Editing a minibinder against a MarR family regulator

The starting design is a helical, 73-residue minibinder that lays its second and third helices against a DNA-binding MarR family transcriptional regulator from Actinomycetes. All structures here are computer models, and all effects on binding are predicted from them, not measured.

Target sequence: MPGGDPDARAPHPALGLNEAVHQKTRLALLTLLDEAGRADFAYLKRTLDLTDGNLGRHIDVLTTQGLVETAKEFIGRRPRTWVTITRLGEQALAAEMDVLAALVNRFRTNGTTTRDGS

Starting binder: SKVEKAVEKFSKKAKEATKGKNAEEALAALNKVWIKIFSFANKNGMTDEEFSEFRKALEEVFVDIFEEVKERQ

Co-folded model of the target and the binder:
Amino acid sequence: MPGGDPDARAPHPALGLNEAVHQKTRLALLTLLDEAGRADFAYLKRTLDLTDGNLGRHIDVLTTQGLVETAKEFIGRRPRTWVTITRLGEQALAAEMDVLAALVNRFRTNGTTTRDGS
Amino acid sequence: SKVEKAVEKFSKKAKEATKGKNAEEALAALNKVWIKIFSFANKNGMTDEEFSEFRKALEEVFVDIFEEVKERQ
């Protein structure tokens, strides 16, 4: 039998999506940071084609949820702002990817059963 | 302006937080002030242009403060 008990009332997989993570820009930010561990503010802006304000608003959401943190450094007279993914951020991203995988699987499984007709 | 008031507010906080501190302590103090700018800008409804102006002006202030701290060592 594919999957589990069809009579169980499991919630729709989309209900497991995390609103702090499930947003185009924040998914991009978290995946970049997961790959690098940290990145500076300027790099994130350039790579994702964001304004200061747009990036700042997404950073606020992510820091408020504990998913990233920031640190200011000075190299000579050049300020730099680092953004670092936290362990909680890594876990939240991984959990989100599990939910997305379930959605993709549901779509593919439903597609293979549509030929039964009704 | 909203930006000028914000820069003044955070400049004052940064100057107070770094008074009498060595470079290592001052950097930590500056970071505690800095991390609040994102929430502040969002709560105060800053536009993209206003936040950009705020961030850049405050960075100049922070650089000057940190340079003064290093010079008194």

On binder helix 2, F38 rests on a patch around target F41 and I59, while N31 and W34 meet the strand bearing target K72. Helix 3 runs from target T51, D52 and R57 to target F74, R77 and P79. Below, residues belong to the binder unless marked as the target's.

E59 forms a salt bridge with target K72 and touches target P79, while V63 lies against target F74, R77 and P79. Is E59->D + V63->A likely to hurt the interaction? No, it is predicted to help, and this becomes the working design. D59 keeps the old contacts, A63 lets go of target P79, and E60 gains a salt bridge to target R77. Shorter side chains may let the helix settle better, though neither edit can be credited alone.

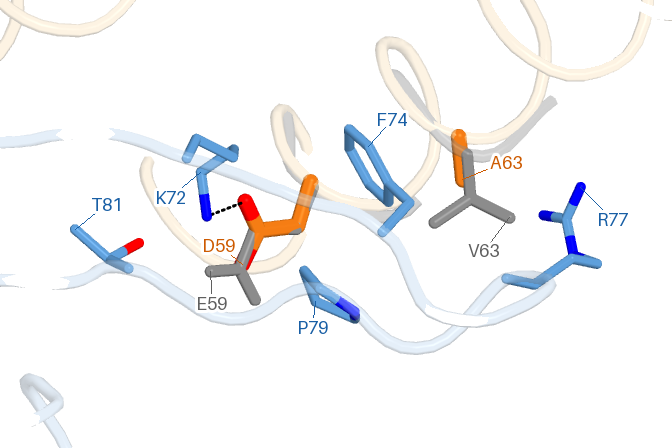
E59->D + V63->A near target K72, F74, R77 and P79, with old side chains gray, new ones orange and target residues blue. Only one of the repeated predictions is pictured each time, with dashes for its possible hydrogen bonds; the text follows the consensus of the predictions, so the two can differ.

N31 touches target A71 and K72 and hydrogen-bonds to the latter's backbone. D48 hydrogen-bonds to target T51 and pairs with target R57. Is the predicted effect of N31->L + D48->H on affinity positive, negative or null? Strongly negative. The binder no longer has a reliable placement. Lost polar bonds are a plausible cause, at either site or both.

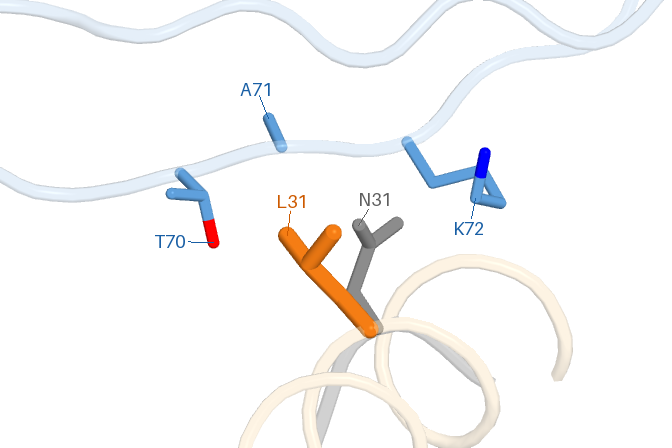
N31->L, overlaid on the earlier pose, near target T70, A71 and K72.

D48 holds target T51 and R57, and A63 meets target F74 and R77. How does D48->Y + A63->E affect recognition? Predicted recognition suffers badly, and how the chains meet becomes uncertain. Tyrosine removes a charge suited to target R57, while glutamate may crowd the other end of the helix.

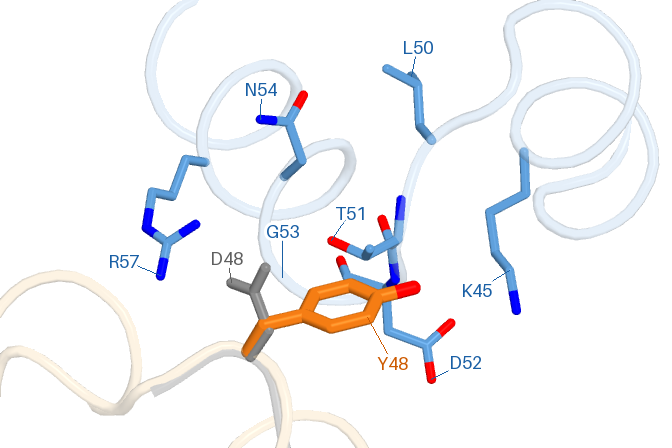
D48->Y, overlaid on the earlier pose, near target T51, D52, G53 and R57.

D59 pairs with target K72 beside target P79. With D59->M, would the binder hold on more firmly? No, it is expected to hold far less firmly, and no dependable pose emerges. Methionine could still touch proline but cannot balance lysine's charge, so the salt bridge probably matters.

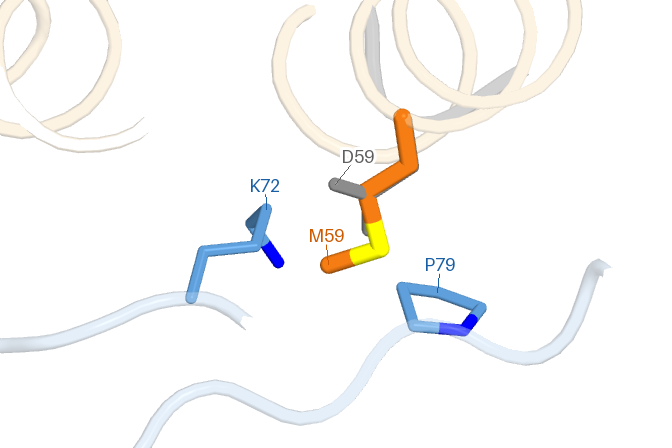
D59->M, overlaid on the earlier pose, near target K72 and P79.

E60 pairs with target R77, and A63 sits against target F74 and R77. Suppose someone claims that E60->D + A63->E beats the working design. Do the predictions agree? No, they indicate worse binding. Binder D60 has no lasting contact, E63 only grazes the target, and D64 loses its bridge to target R77, despite gains at N42 and D48. The acids seem to need the right reach and position to engage that arginine.

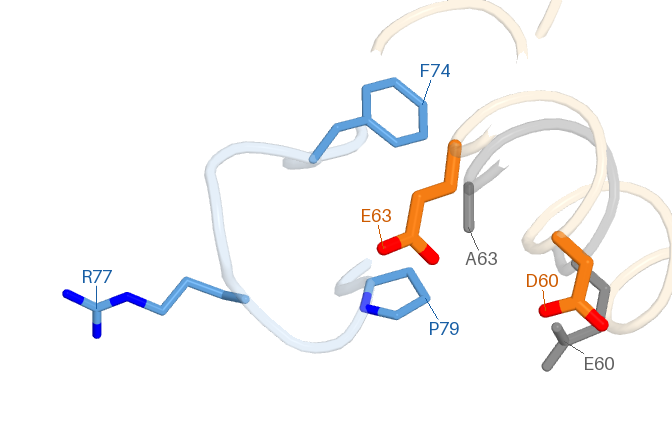
E60->D + A63->E near target F74, R77 and P79.

F38 covers target F41, G56, I59 and D60. Is F38->R likely to hurt the interaction? Yes, modelled binding weakens. R38 hydrogen-bonds to the backbone of target G53 but lies close to the positive target R57, and F51 loses its packing. Repulsion and the missing ring probably outweigh a new bridge from K56 to target D52.

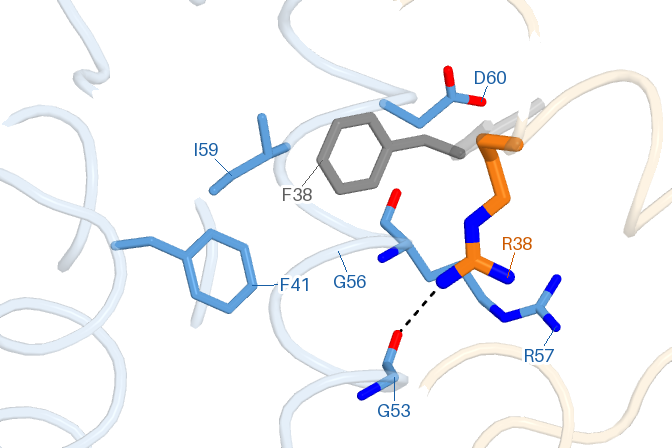
F38->R near target F41, G53, G56, R57, I59 and D60.

I35 grazes target T70, and F66 leans on target F74. Is the effect of I35->T + F66->Y positive, negative or null? Positive for predicted affinity, so both edits join the working design. T35 and Y66 keep the same partners, while N42 gains a hydrogen bond to target D60 and D48 touches target G53. More polar side chains may suit these spots, but the contacts do not reveal which edit helps.

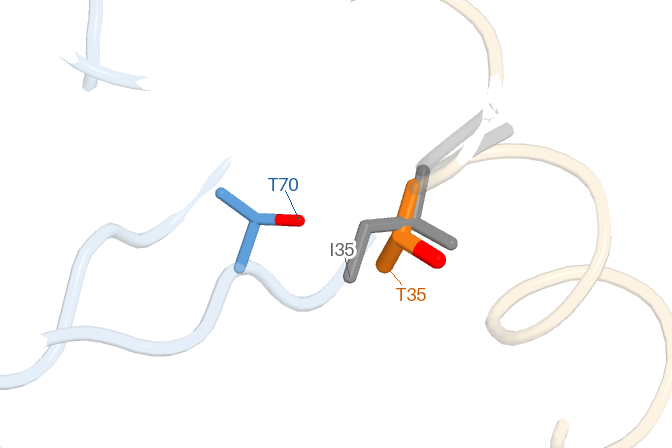
I35->T beside target T70.

E60 now only brushes target R77, while A63 touches target F74 and R77. What does E60->Q + A63->Y do to recognition? Computed recognition suffers. The new residues keep those partners, but F62 loses target F74 and D64 loses its bridge to target R77. The bulky tyrosine may push its neighbours away, although the lost charge could also contribute.

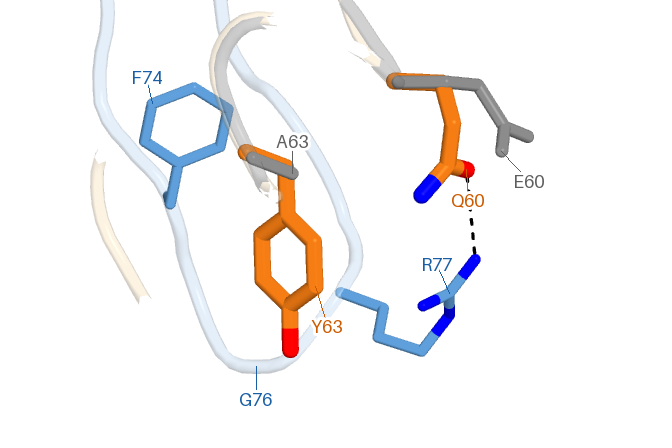
E60->Q + A63->Y near target F74, G76 and R77.

F38 spans target F41, G56, I59 and D60, and D48 engages target T51, G53 and R57. Would F38->L + D48->A give a firmer hold? No, the predicted hold is much weaker. L38 misses target F41 and I59, and A48 retains only target G53. Both side chains seem too small for their jobs, and new W34 contacts with target T70 and T81 do not compensate.

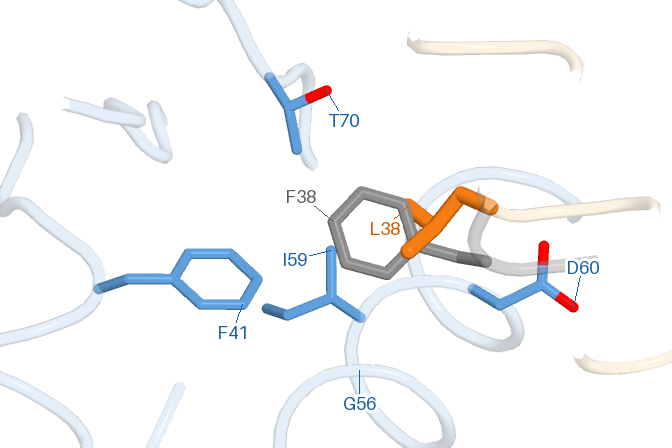
F38->L near target F41, G56, I59 and D60.

D48 bonds to target T51 and R57. R55 touches target F41 and pairs with target D52, though it lies near the positive target K45. The claim is that D48->N + R55->E makes a better binder. Agree or disagree? Disagree; it is predicted to bind far worse. N48 hydrogen-bonds to target R57 but loses the salt bridge and target T51, while E55 faces the negative target D52. Poorer charge matching at both sites is the likely cost.

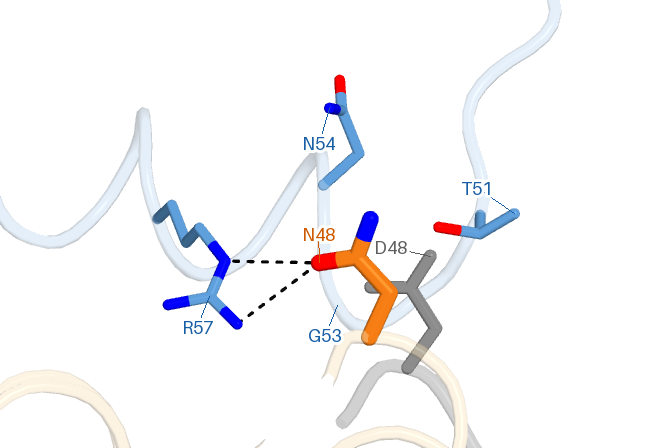
D48->N near target T51, G53, N54 and R57.

D48 touches target G53 as well as bonding to target T51 and R57. Is D48->T alone likely to hurt? Yes, the predicted loss is large. T48 makes no stable contact, the binder shifts, and F51 leaves target G53. This single edit suggests that aspartate anchors this end of helix 3 in a way a small, neutral polar residue cannot.

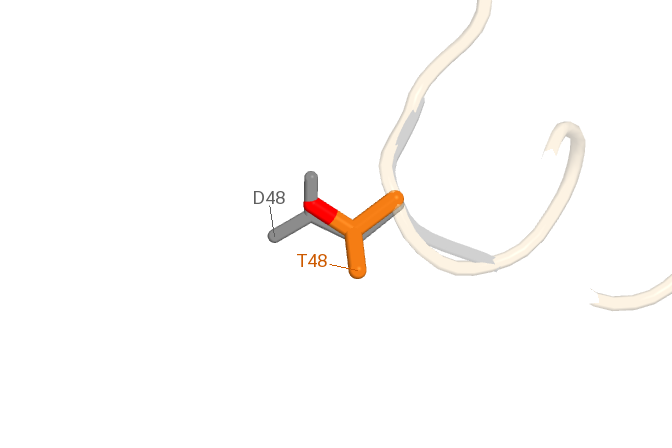
D48->T, with the old binder overlaid on the new pose and no target residue near enough to draw.

N31 meets target A71 and bonds to the backbone of target K72, while E60 skims target R77. Which way, if any, does N31->E + E60->D move predicted affinity? Downward. E31 keeps only target A71 and binder D60 falls out of steady contact, although E67 gains a bridge to target R77. The lost backbone hydrogen bond is a likely cause, but the edits are not separated.

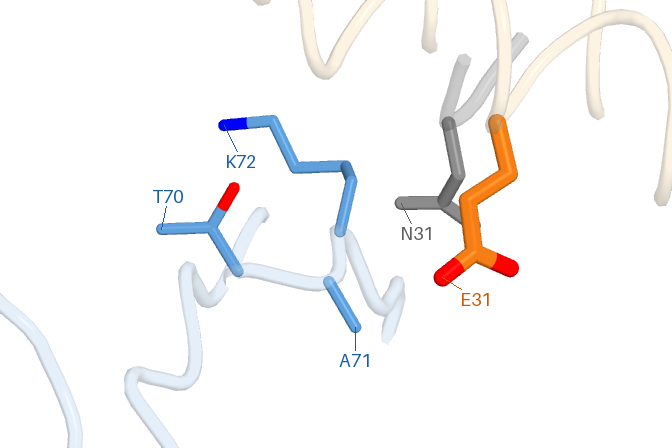
N31->E near target T70, A71 and K72.

F51 lies over target D52, G53 and G56, and D64 pairs with target R77. How does recognition fare with F51->N + D64->Q? It is predicted to suffer greatly, with no trustworthy arrangement of the complex. Glycines leave a helix surface open to a broad ring, which asparagine probably cannot replace, and glutamine gives up a salt bridge.

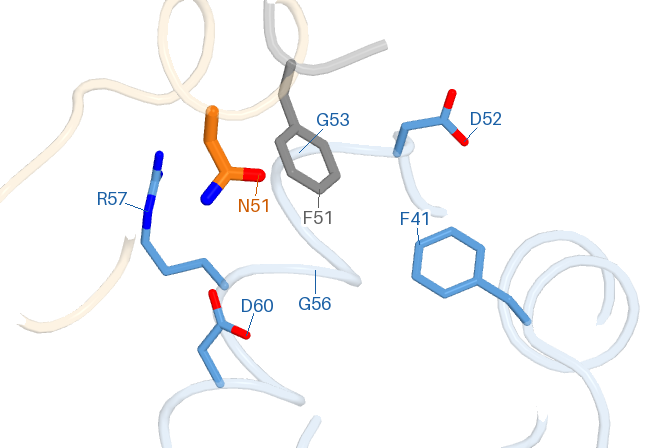
F51->N near target F41, D52, G53 and G56.

D59 meets target K72 and P79, and F62 rests on target F74. Would the binder grip more firmly with D59->S + F62->V? No, the modelled grip is far weaker, and the binder's position is unresolved. Serine lacks the charge and valine the ring, so either loss could be responsible.

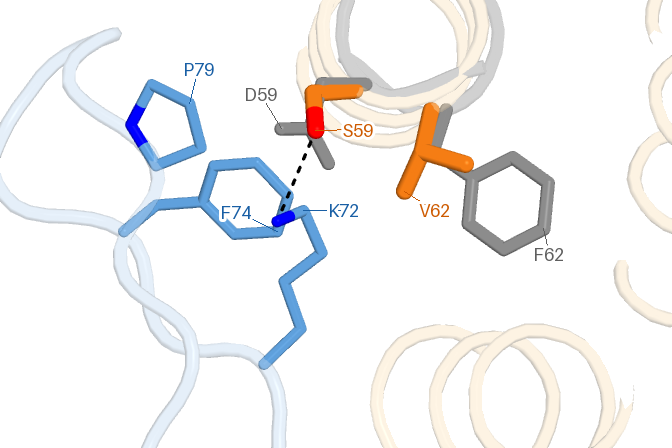
D59->S + F62->V near target K72, F74 and P79.

R55 touches target F41 and bridges to target D52, with target K45 nearby. Suppose the claim is that R55->F binds better than the working design. Do the predictions agree? They do, and the edit is carried forward. F55 nestles against target F41 and T81. Aromatic packing and relief from repulsion by target K45 apparently outweigh the salt bridge. Unlike the earlier glutamate, phenylalanine also brings no negative charge toward target D52.

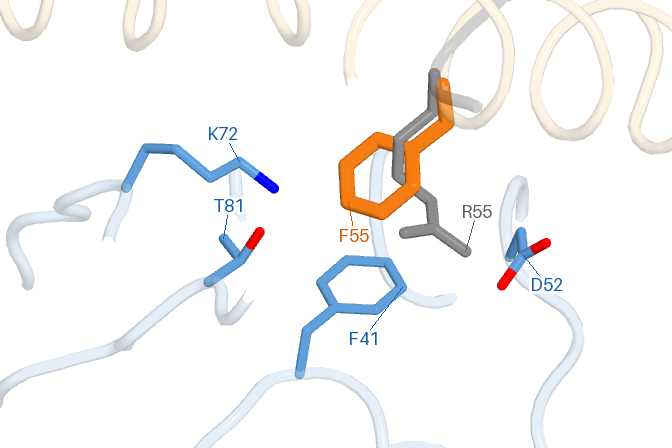
R55->F near target F41, D52, K72 and T81.

D48 bonds to target T51 and R57, and S52 hydrogen-bonds to target D52. Is D48->Q + S52->N likely to harm the interaction? Yes, the computed harm is severe, leaving no credible pose. Both replacements can form hydrogen bonds, but they are longer and position 48 loses its charge, which may spoil a close polar fit.

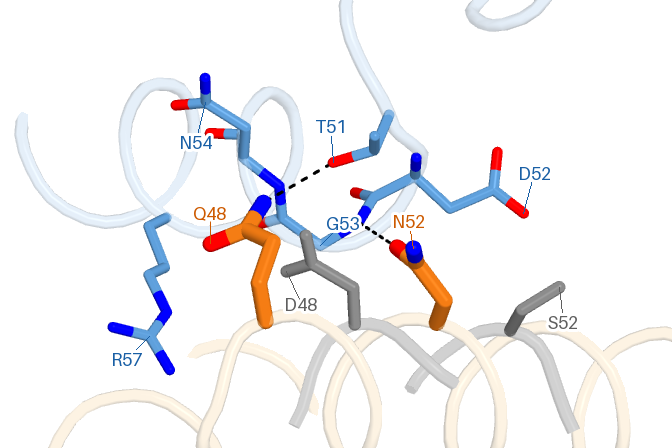
D48->Q + S52->N near target T51, D52, G53 and R57.

K70 has no consistent contact with the target. Is the effect of K70->W positive, negative or null? Negative for predicted affinity. W70 finds no partner either, while L27 gains contact with target F74 and F62 loses it. These contacts do not clearly explain the decline.

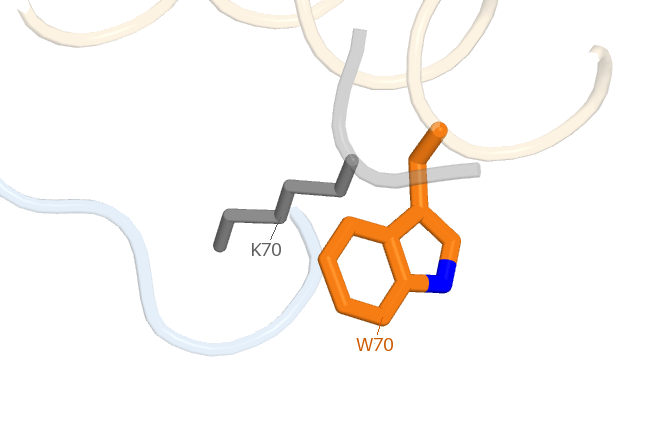
K70->W, with the old binder overlaid on the new pose and no target residue near enough to draw.

F51 presses against target D52 and G53. What happens to recognition with F51->L? Predicted recognition falls sharply. L51 keeps only target G53, S52 loses its packing against target D52, and F55 leaves target F41 and T81. Being hydrophobic is apparently not enough here, as the ring seems to keep its neighbours seated too.

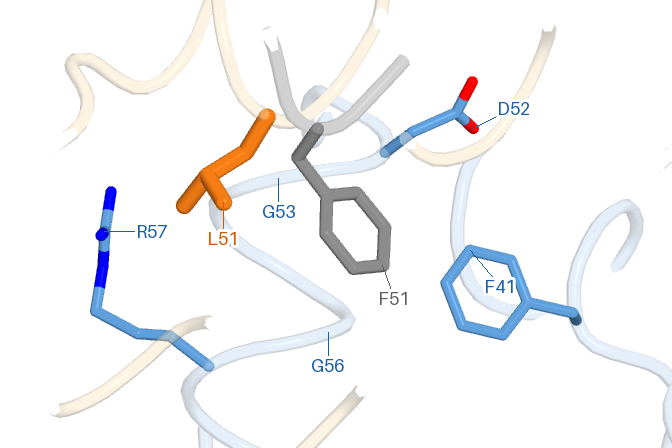
F51->L near target F41, D52, G53 and G56.

D59 still bridges to target K72 and touches target P79. Would D59->L tighten the hold? No, a far looser hold is expected, and the binder cannot be placed with confidence. Leucine branches much as aspartate does but is nonpolar, which again points to the charge.

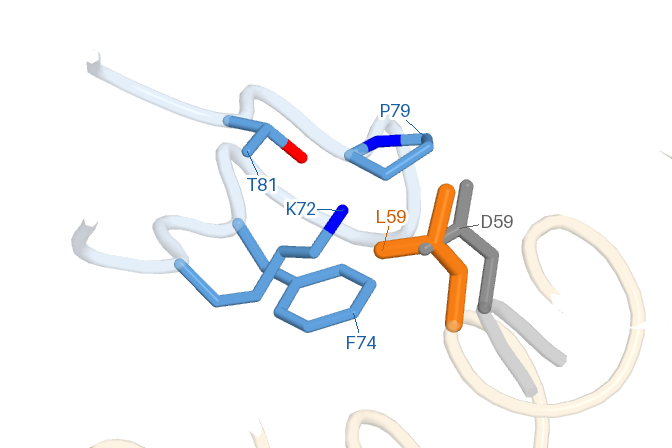
D59->L, overlaid on the earlier pose, near target K72, F74, P79 and T81.

The best design overall carries I35->T + R55->F + E59->D + V63->A + F66->Y. It is predicted to bind far better than the start, with a confidently modelled interface.

Final binder: SKVEKAVEKFSKKAKEATKGKNAEEALAALNKVWTKIFSFANKNGMTDEEFSEFFKALDEVFADIYEEVKERQ

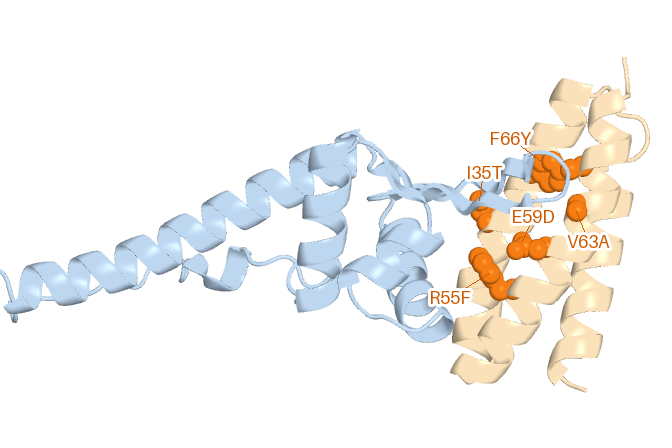
The whole final complex, with the target pale blue, the binder pale orange and side chains that differ from the start as orange spheres.

For this target, the predictions favor aromatic packing flanked by short acids. Binder D48 should meet target T51 and R57, and D59 should meet target K72, since every design lacking either acid fares far worse. Between them, phenylalanine is favored at 38 against target F41 and I59, at 51 over target D52 and G53, and at 55 against target F41 and T81.

The evidence elsewhere comes from paired edits and is less certain. It favors N31 for the backbone of target K72, S52 for target D52, rings at 62 and 66 around target F74, a small residue at 63, and an acid at 64 for target R77. The predictions argue against neutralizing 48 or 59, trimming the rings at 38 or 51, crowding 63, adding tryptophan at 70, and placing like charges beside target R57 or D52.